Shaping a nanobody against a Streptomyces acyl carrier protein

The surface that the binder covers is centred on one helix of an acyl carrier protein from Streptomyces. It begins with exposed hydrophobic side chains, runs through small polar residues to an acidic end, and extends onto the neighbouring stretch of chain. The binder is a nanobody (VHH), which meets this surface with its CDR2 and CDR3 loops and part of its framework. All structures and binding outcomes described here come from computational prediction, not from measurement.

Target sequence: MEQNEILENILEFLAKMPGWRGEVTADTQVLDTGQLDSLGIITLMSYIEDSLKVSIPESEFRFERFSTPRSIADLVQENSDGPVVA

Starting nanobody: QVQLQESGGGLVQPGGSLRLSCAASGSSISDYVMGWYRQPPGKQREWVATIFRGGRTLYADSVKGRFAISRDNAKNTVYLQMNDLKPEDTAVYYCNAFRRGRHSWGQGTQVTVSS

Here is the predicted structure of the unmutated complex.
């Protein structure tokens, strides 16, 4: 899956999350603004594994990797060739 | 939707162990991402552990190696085994179930680690 496709999927998912307010773009500082907290990050991880079929290793799981949708898409792309763990 | 009830909390000395249970009703947890969160005194709720539908687990750095999350879909129950407990683990522990963009929460169970 190409990075732009991943990014579009991430943006669409974030915009549809319950309680999400305002527009979100690739460079929105979602952590600094508090729009994405630990609950939201785990919610997003569930989407990435279930819908995008990418398993992000625990060693790659750091909150700063979720600072913007672009950073999230990069993390997903980096792991898109990895095995999907059931 | 799904209703969650935590149990197994209590008072324990540092270095001790507890096992928390989260009994679910109203729906099968087999389709849910299950998790544990905690709220220490005077602090915001923080993530502890997650178990995905396929059984994959993730842990907060502060509990890695000491806590283990597991699920028993046949009993519709999620567990948190807490070992080597420390005073900083003192909190109300909440069970969480996530499906289709929605979170469900239990009422919480108090864990107190004190000498």

Residues are numbered sequentially along each chain, not by an antibody scheme. At the outset, the binder's framework residues Tyr37 and Trp105 lie against target Leu39, and its Trp47 against target Ile42 and Phe61. Each round mutates the best design so far, called the template, and is judged against it.

The first round makes Phe98Ser in CDR3, and the binder is predicted to end up binding better. The phenylalanine rests against Thr43 and Ser46 of the target helix, whereas the serine only grazes Thr43. A gain despite reduced contact suggests that the ring is a poor fit here, perhaps too bulky. Ser98 enters the template.

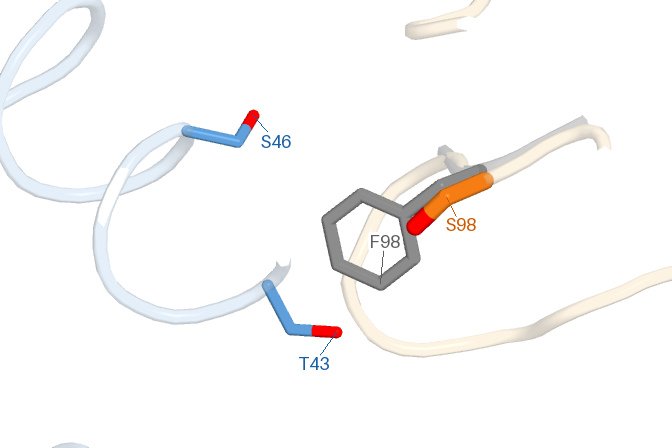
Phe98Ser beside target Thr43 and Ser46, with the old side chain in gray, the new one in orange and target residues in blue. Throughout, dashed lines are the polar contacts of just the one model drawn; the text follows the consensus of the predictions, so the two can differ.

Ser98Leu, compared with this template, is predicted to enhance affinity. Where the serine hardly reaches the target, the leucine settles against Ile42 and Thr43. It probably supplies useful nonpolar surface without the breadth and rigidity of an aromatic ring. Leu98 is carried forward.

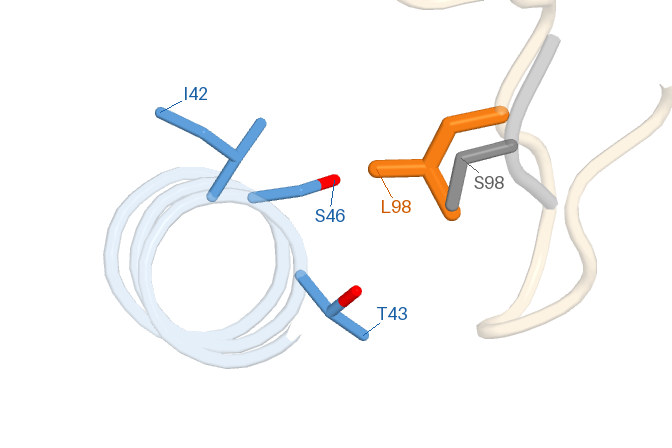
Ser98Leu with target Ile42, Thr43 and Ser46.

Grafting Phe52Glu onto the template's CDR2 greatly loosens its modelled grip. The phenylalanine lies across target Met45 and Glu49, while the variant cannot be placed reliably on the target. Removing the ring's cover from a methionine and bringing a negative charge near a glutamate are both plausible causes. Phe52 stays.

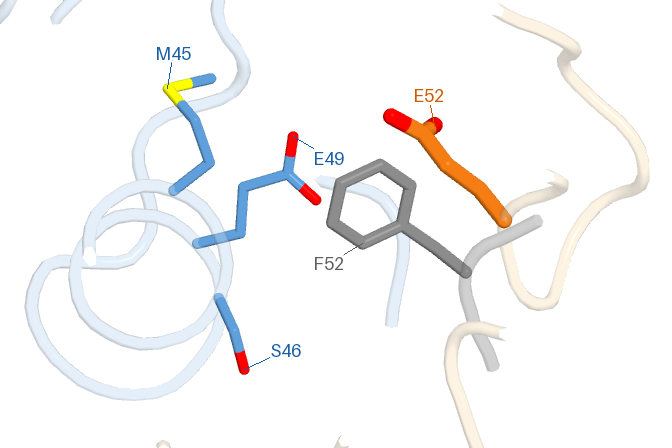
Phe52Glu with target Met45, Ser46 and Glu49.

After Arg53Tyr, also in CDR2, the binder is expected to show rough parity in affinity with the template. The arginine forms a salt bridge with target Asp50. The tyrosine instead hydrogen-bonds to Asp50 and leans on both it and the target's terminal Ala86. Elsewhere, binder Phe52 loses target Met45, and binder Arg56 its hydrogen bond to target Ser55. Gains and losses appear to balance, so a charge is not essential here. The template keeps Arg53.

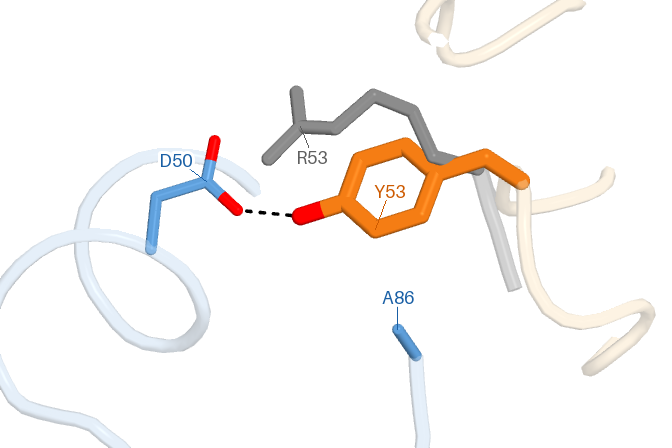
Arg53Tyr with target Asp50 and Ala86.

The predicted effect of Leu58Lys, further along CDR2, is detrimental. The binder's leucine sits against target Glu58 and Phe61. The lysine keeps Phe61, reaches Met45 and hydrogen-bonds to the backbone of target Ile56, but gives up Glu58 and forms no salt bridge with it. The new bond may not repay the cost of drawing a charged group out of water into partly hydrophobic surroundings. The mutation is dropped.

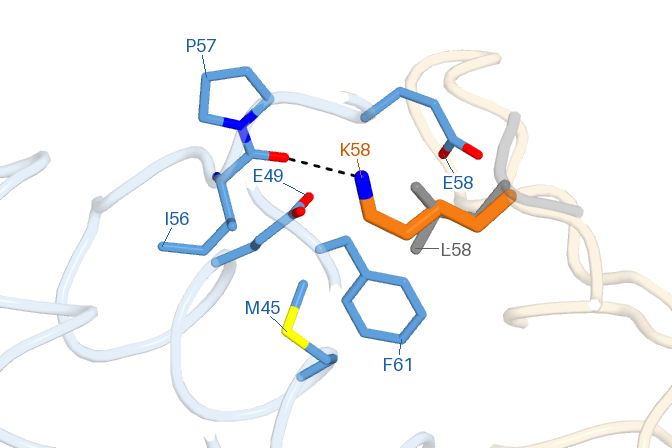
Leu58Lys with target Met45, Ile56, Glu58 and Phe61.

With Arg53Ser and His103Asp together, the binder is predicted to bind worse. The serine has no lasting hold on the target, so the salt bridge to Asp50 is gone. In CDR3, the histidine rests on target Leu39 and hydrogen-bonds to Thr43, whereas the aspartate merely brushes Leu39. Either loss could account for the decline, and neither mutation is kept.

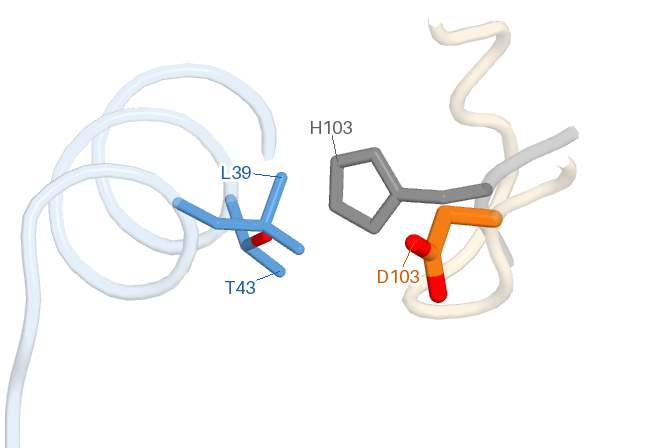
His103Asp with target Leu39 and Thr43.

Leu58Ile combined with Gly101Ala is predicted to raise affinity. The isoleucine meets the same target residues as the leucine, Glu58 and Phe61. In CDR3, the alanine retains the glycine's faint contact with target Thr43 and just reaches Phe13, while binder Arg56 loses its hydrogen bond to target Ser55. These contacts do little to explain the gain. A better fit at position 58 or a stiffer loop at 101 is conceivable, and both mutations join the template.

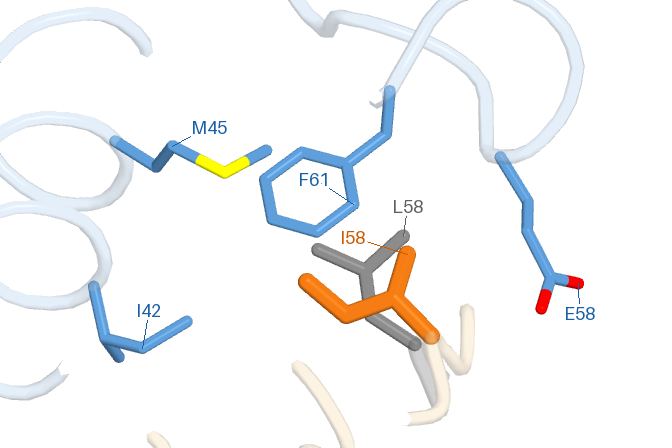
Leu58Ile with target Ile42, Met45, Glu58 and Phe61.

Introducing Ile58Val and Leu98Phe sharply weakens the computed hold on the target. The template has its isoleucine against target Glu58 and Phe61 and its leucine against Ile42 and Thr43, but no dependable arrangement emerges for the variant. The returning ring is a natural suspect given the first round, although the shorter valine may contribute. Both are discarded.

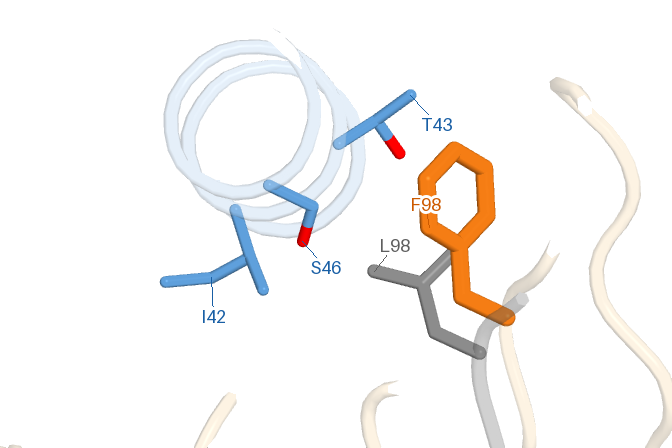
Leu98Phe with target Ile42, Thr43 and Ser46.

After Asn96Val and Leu98Val, both in CDR3, the binder is expected to show a large loss in affinity. Position 96 only skims target Leu39 with either side chain, while Val98 keeps Thr43 but no longer reaches Ile42. Binder His103 loses its hydrogen bond to target Thr43, and Arg56 its contact with target Val85. New hydrogen bonds from binder Tyr37 to the backbone of target Ser38 and Leu39 evidently do not compensate. Short reach cannot be the whole explanation, since the smaller serine was tolerated at 98; valine's branching near the backbone, or the change at 96, may unsettle the loop. The template is unchanged.

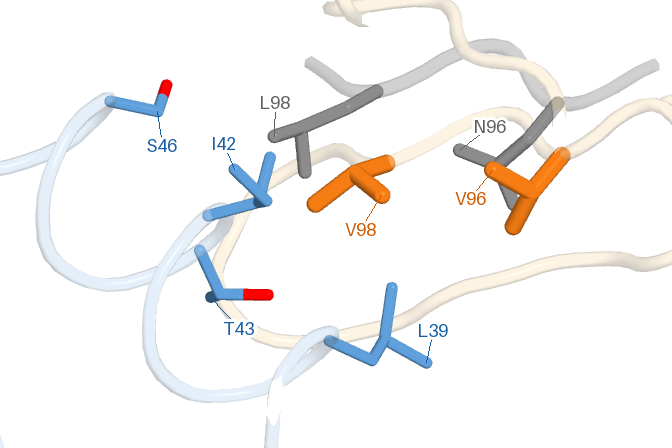
Leu98Val and Asn96Val with target Leu39, Ile42, Thr43 and Ser46.

The predicted effect of Thr50Met with Tyr59Ser, both in CDR2, is favorable. The threonine contacts target Ile42, and the longer, flexible methionine spans Ile42 and Met45. Position 59 hydrogen-bonds to target Glu58 through its own backbone, so that link survives the exchange. Binder Arg56 trades target Val85 for Ser55, and Ala101 comes to rest on target Pro18. Fuller coverage of the hydrophobic helix face is an appealing explanation, though the pairing prevents crediting the methionine alone. Both are carried forward.

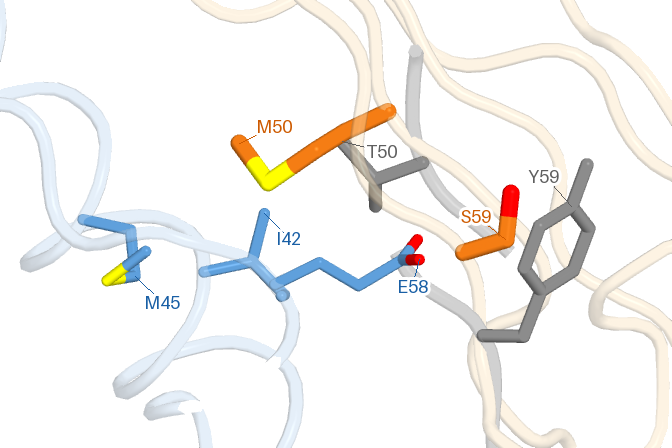
Thr50Met and Tyr59Ser with target Ile42, Met45 and Glu58.

As for Ile58Val with Ala101Leu, the binder is predicted to bind less well. The valine still meets target Glu58 and Phe61, and the leucine adds Phe13 to the alanine's contact with Pro18. Binder Leu98, however, loses a contact that it has in the template with target Ser46. The larger residue at 101 may nudge CDR3 out of place, or the valine may fill its site less completely. Neither is adopted.

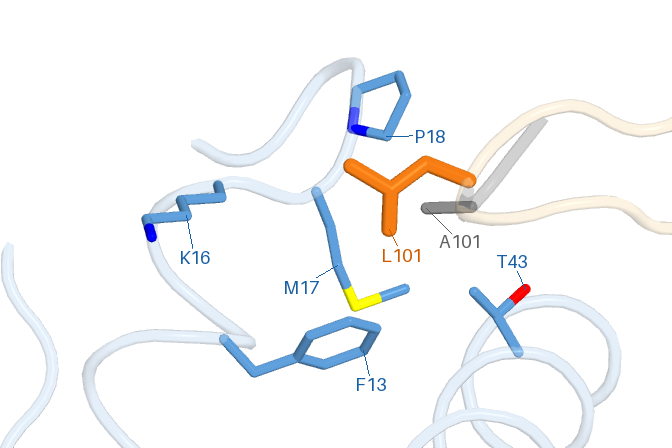
Ala101Leu with target Phe13, Pro18 and Thr43.

Ser59Tyr together with Arg102Glu is predicted to reduce affinity. The backbone hydrogen bond from position 59 to target Glu58 persists, and CDR3 position 102 makes no consistent contact with either side chain, so direct contacts offer no explanation. The charge reversal could be unfavorable at a distance, as the target is acidic overall, but the restored tyrosine may also matter. Ser59 and Arg102 remain.

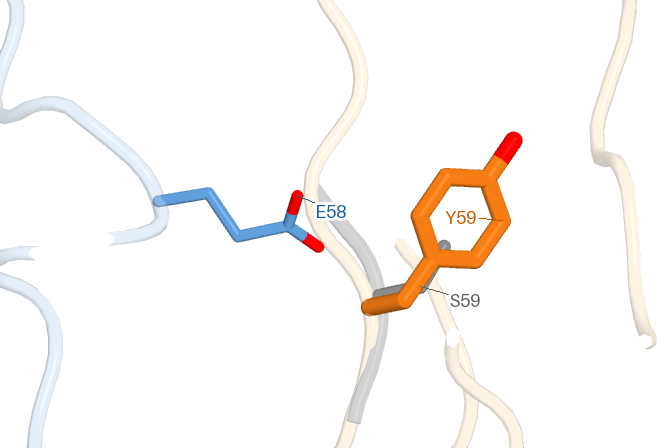
Ser59Tyr with target Glu58.

Placing Phe52Ile on the template greatly loosens its modelled grip. The isoleucine still touches target Glu49 but misses Met45, which the phenylalanine covers. Binder Arg56 also loses target Ser55, and a new salt bridge from framework Lys64 to target Glu58 does not make up the difference. Since this lone mutation adds no charge, hydrophobicity by itself seems insufficient: the site appears to need the ring's reach and flat shape. Phe52 is retained.

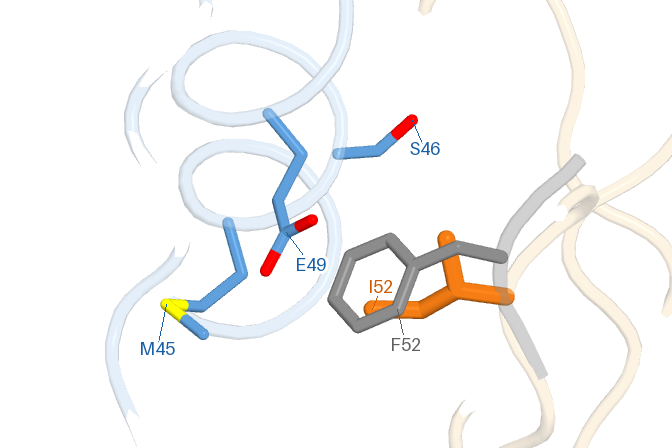
Phe52Ile with target Met45, Ser46 and Glu49.

After Phe52Val and Leu98Phe, the binder is expected to show a steep fall in affinity. In the template, Phe52 covers target Met45 and Glu49 while Leu98 covers Ile42, Thr43 and Ser46; the variant yields no trustworthy complex. The result agrees with earlier rounds at both positions without showing which mutation costs more. Both are set aside.

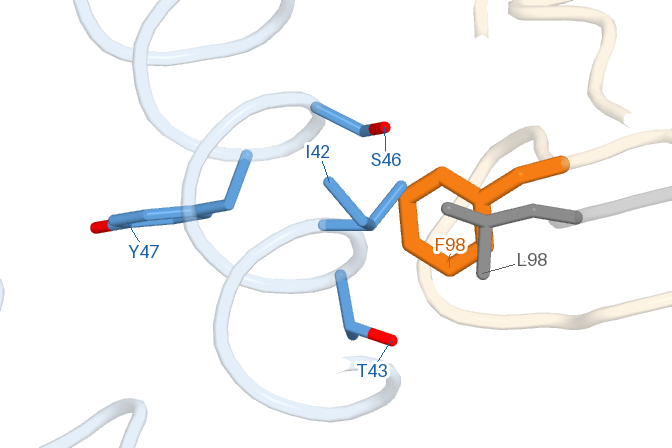
Leu98Phe with target Ile42, Thr43, Ser46 and Tyr47.

The predicted effect of Arg56Tyr with Leu98Lys is strongly detrimental. In CDR2, Arg56 forms a salt bridge with target Glu49, lies along Ser55 and hydrogen-bonds to the backbone of Ile56. Tyrosine cannot supply that positive charge, and the lysine would put a charge where the leucine meets target Ile42, Thr43 and Ser46. The variant's position on the target is uncertain, so both explanations remain inferences. The template stands.

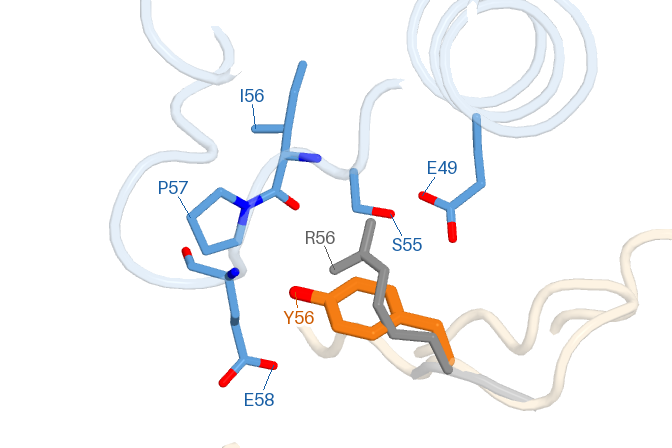
Arg56Tyr, with the variant laid onto the template's pose, beside target Glu49, Ser55 and Ile56.

With Arg53Asn and Ile58His, the binder is predicted to end up binding worse. The asparagine gives up the salt bridge to target Asp50 and finds no stable replacement. The histidine keeps the isoleucine's partners, Glu58 and Phe61, and adds Pro57 and a hydrogen bond to the backbone of Ile56. Binder Lys64 gains a salt bridge to target Glu58 and Ala101 shifts from target Pro18 to Phe13, but binder Met50 loses target Met45. As with lysine at 58, the added polar bond accompanies a decline, although the loss at 53 could be responsible here. Neither mutation is kept.

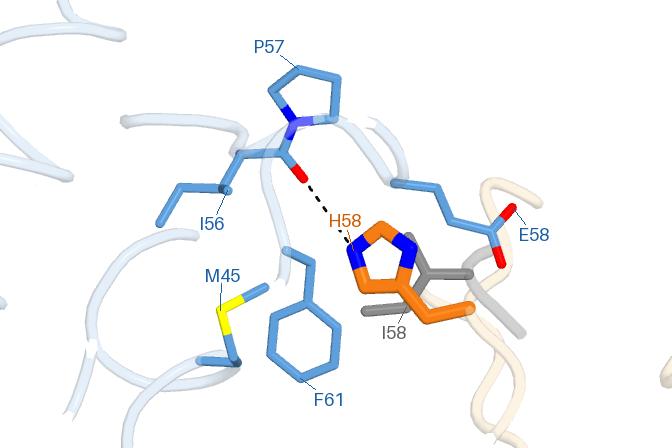
Ile58His with target Met45, Ile56, Pro57, Glu58 and Phe61.

The best design overall is therefore the template from the tenth round, carrying Thr50Met, Leu58Ile, Tyr59Ser, Phe98Leu and Gly101Ala. It is predicted to bind far better than the starting nanobody, with a confidently modelled interface.

Final nanobody: QVQLQESGGGLVQPGGSLRLSCAASGSSISDYVMGWYRQPPGKQREWVAMIFRGGRTISADSVKGRFAISRDNAKNTVYLQMNDLKPEDTAVYYCNALRRARHSWGQGTQVTVSS

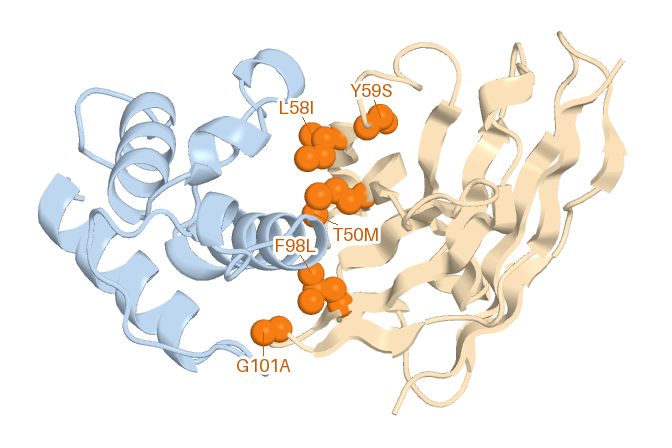
The whole final complex, with the target in pale blue, the binder in pale orange and the side chains that differ from the start as orange spheres.

Against this target, the predictions favor well-fitted nonpolar cover along the helix. The clearest preferences are phenylalanine at binder position 52, over target Met45 and Glu49, and leucine at 98, against Ile42, Thr43 and Ser46. Methionine at 50, isoleucine at 58, serine at 59 and alanine at 101 belong to the favored combination, though each was tested in a pair. Binder Tyr37, Trp47 and Trp105, never varied, complete the cover of target Leu39, Ile42, Phe61 and Phe63.

Around this core, the predictions favor side chains that reach the target's polar groups: arginine or tyrosine at binder position 53 for Asp50 and, on evidence from paired mutations only, Arg56 for Glu49 and His103 for Thr43. They argue against replacing the ring at 52 with an acidic or smaller aliphatic residue, returning phenylalanine to 98, or placing lysine at 58. More tentatively, they disfavor valine at 58 or 98, lysine at 98, short polar residues at 53, a bulky residue at 101 and added negative charge in CDR3.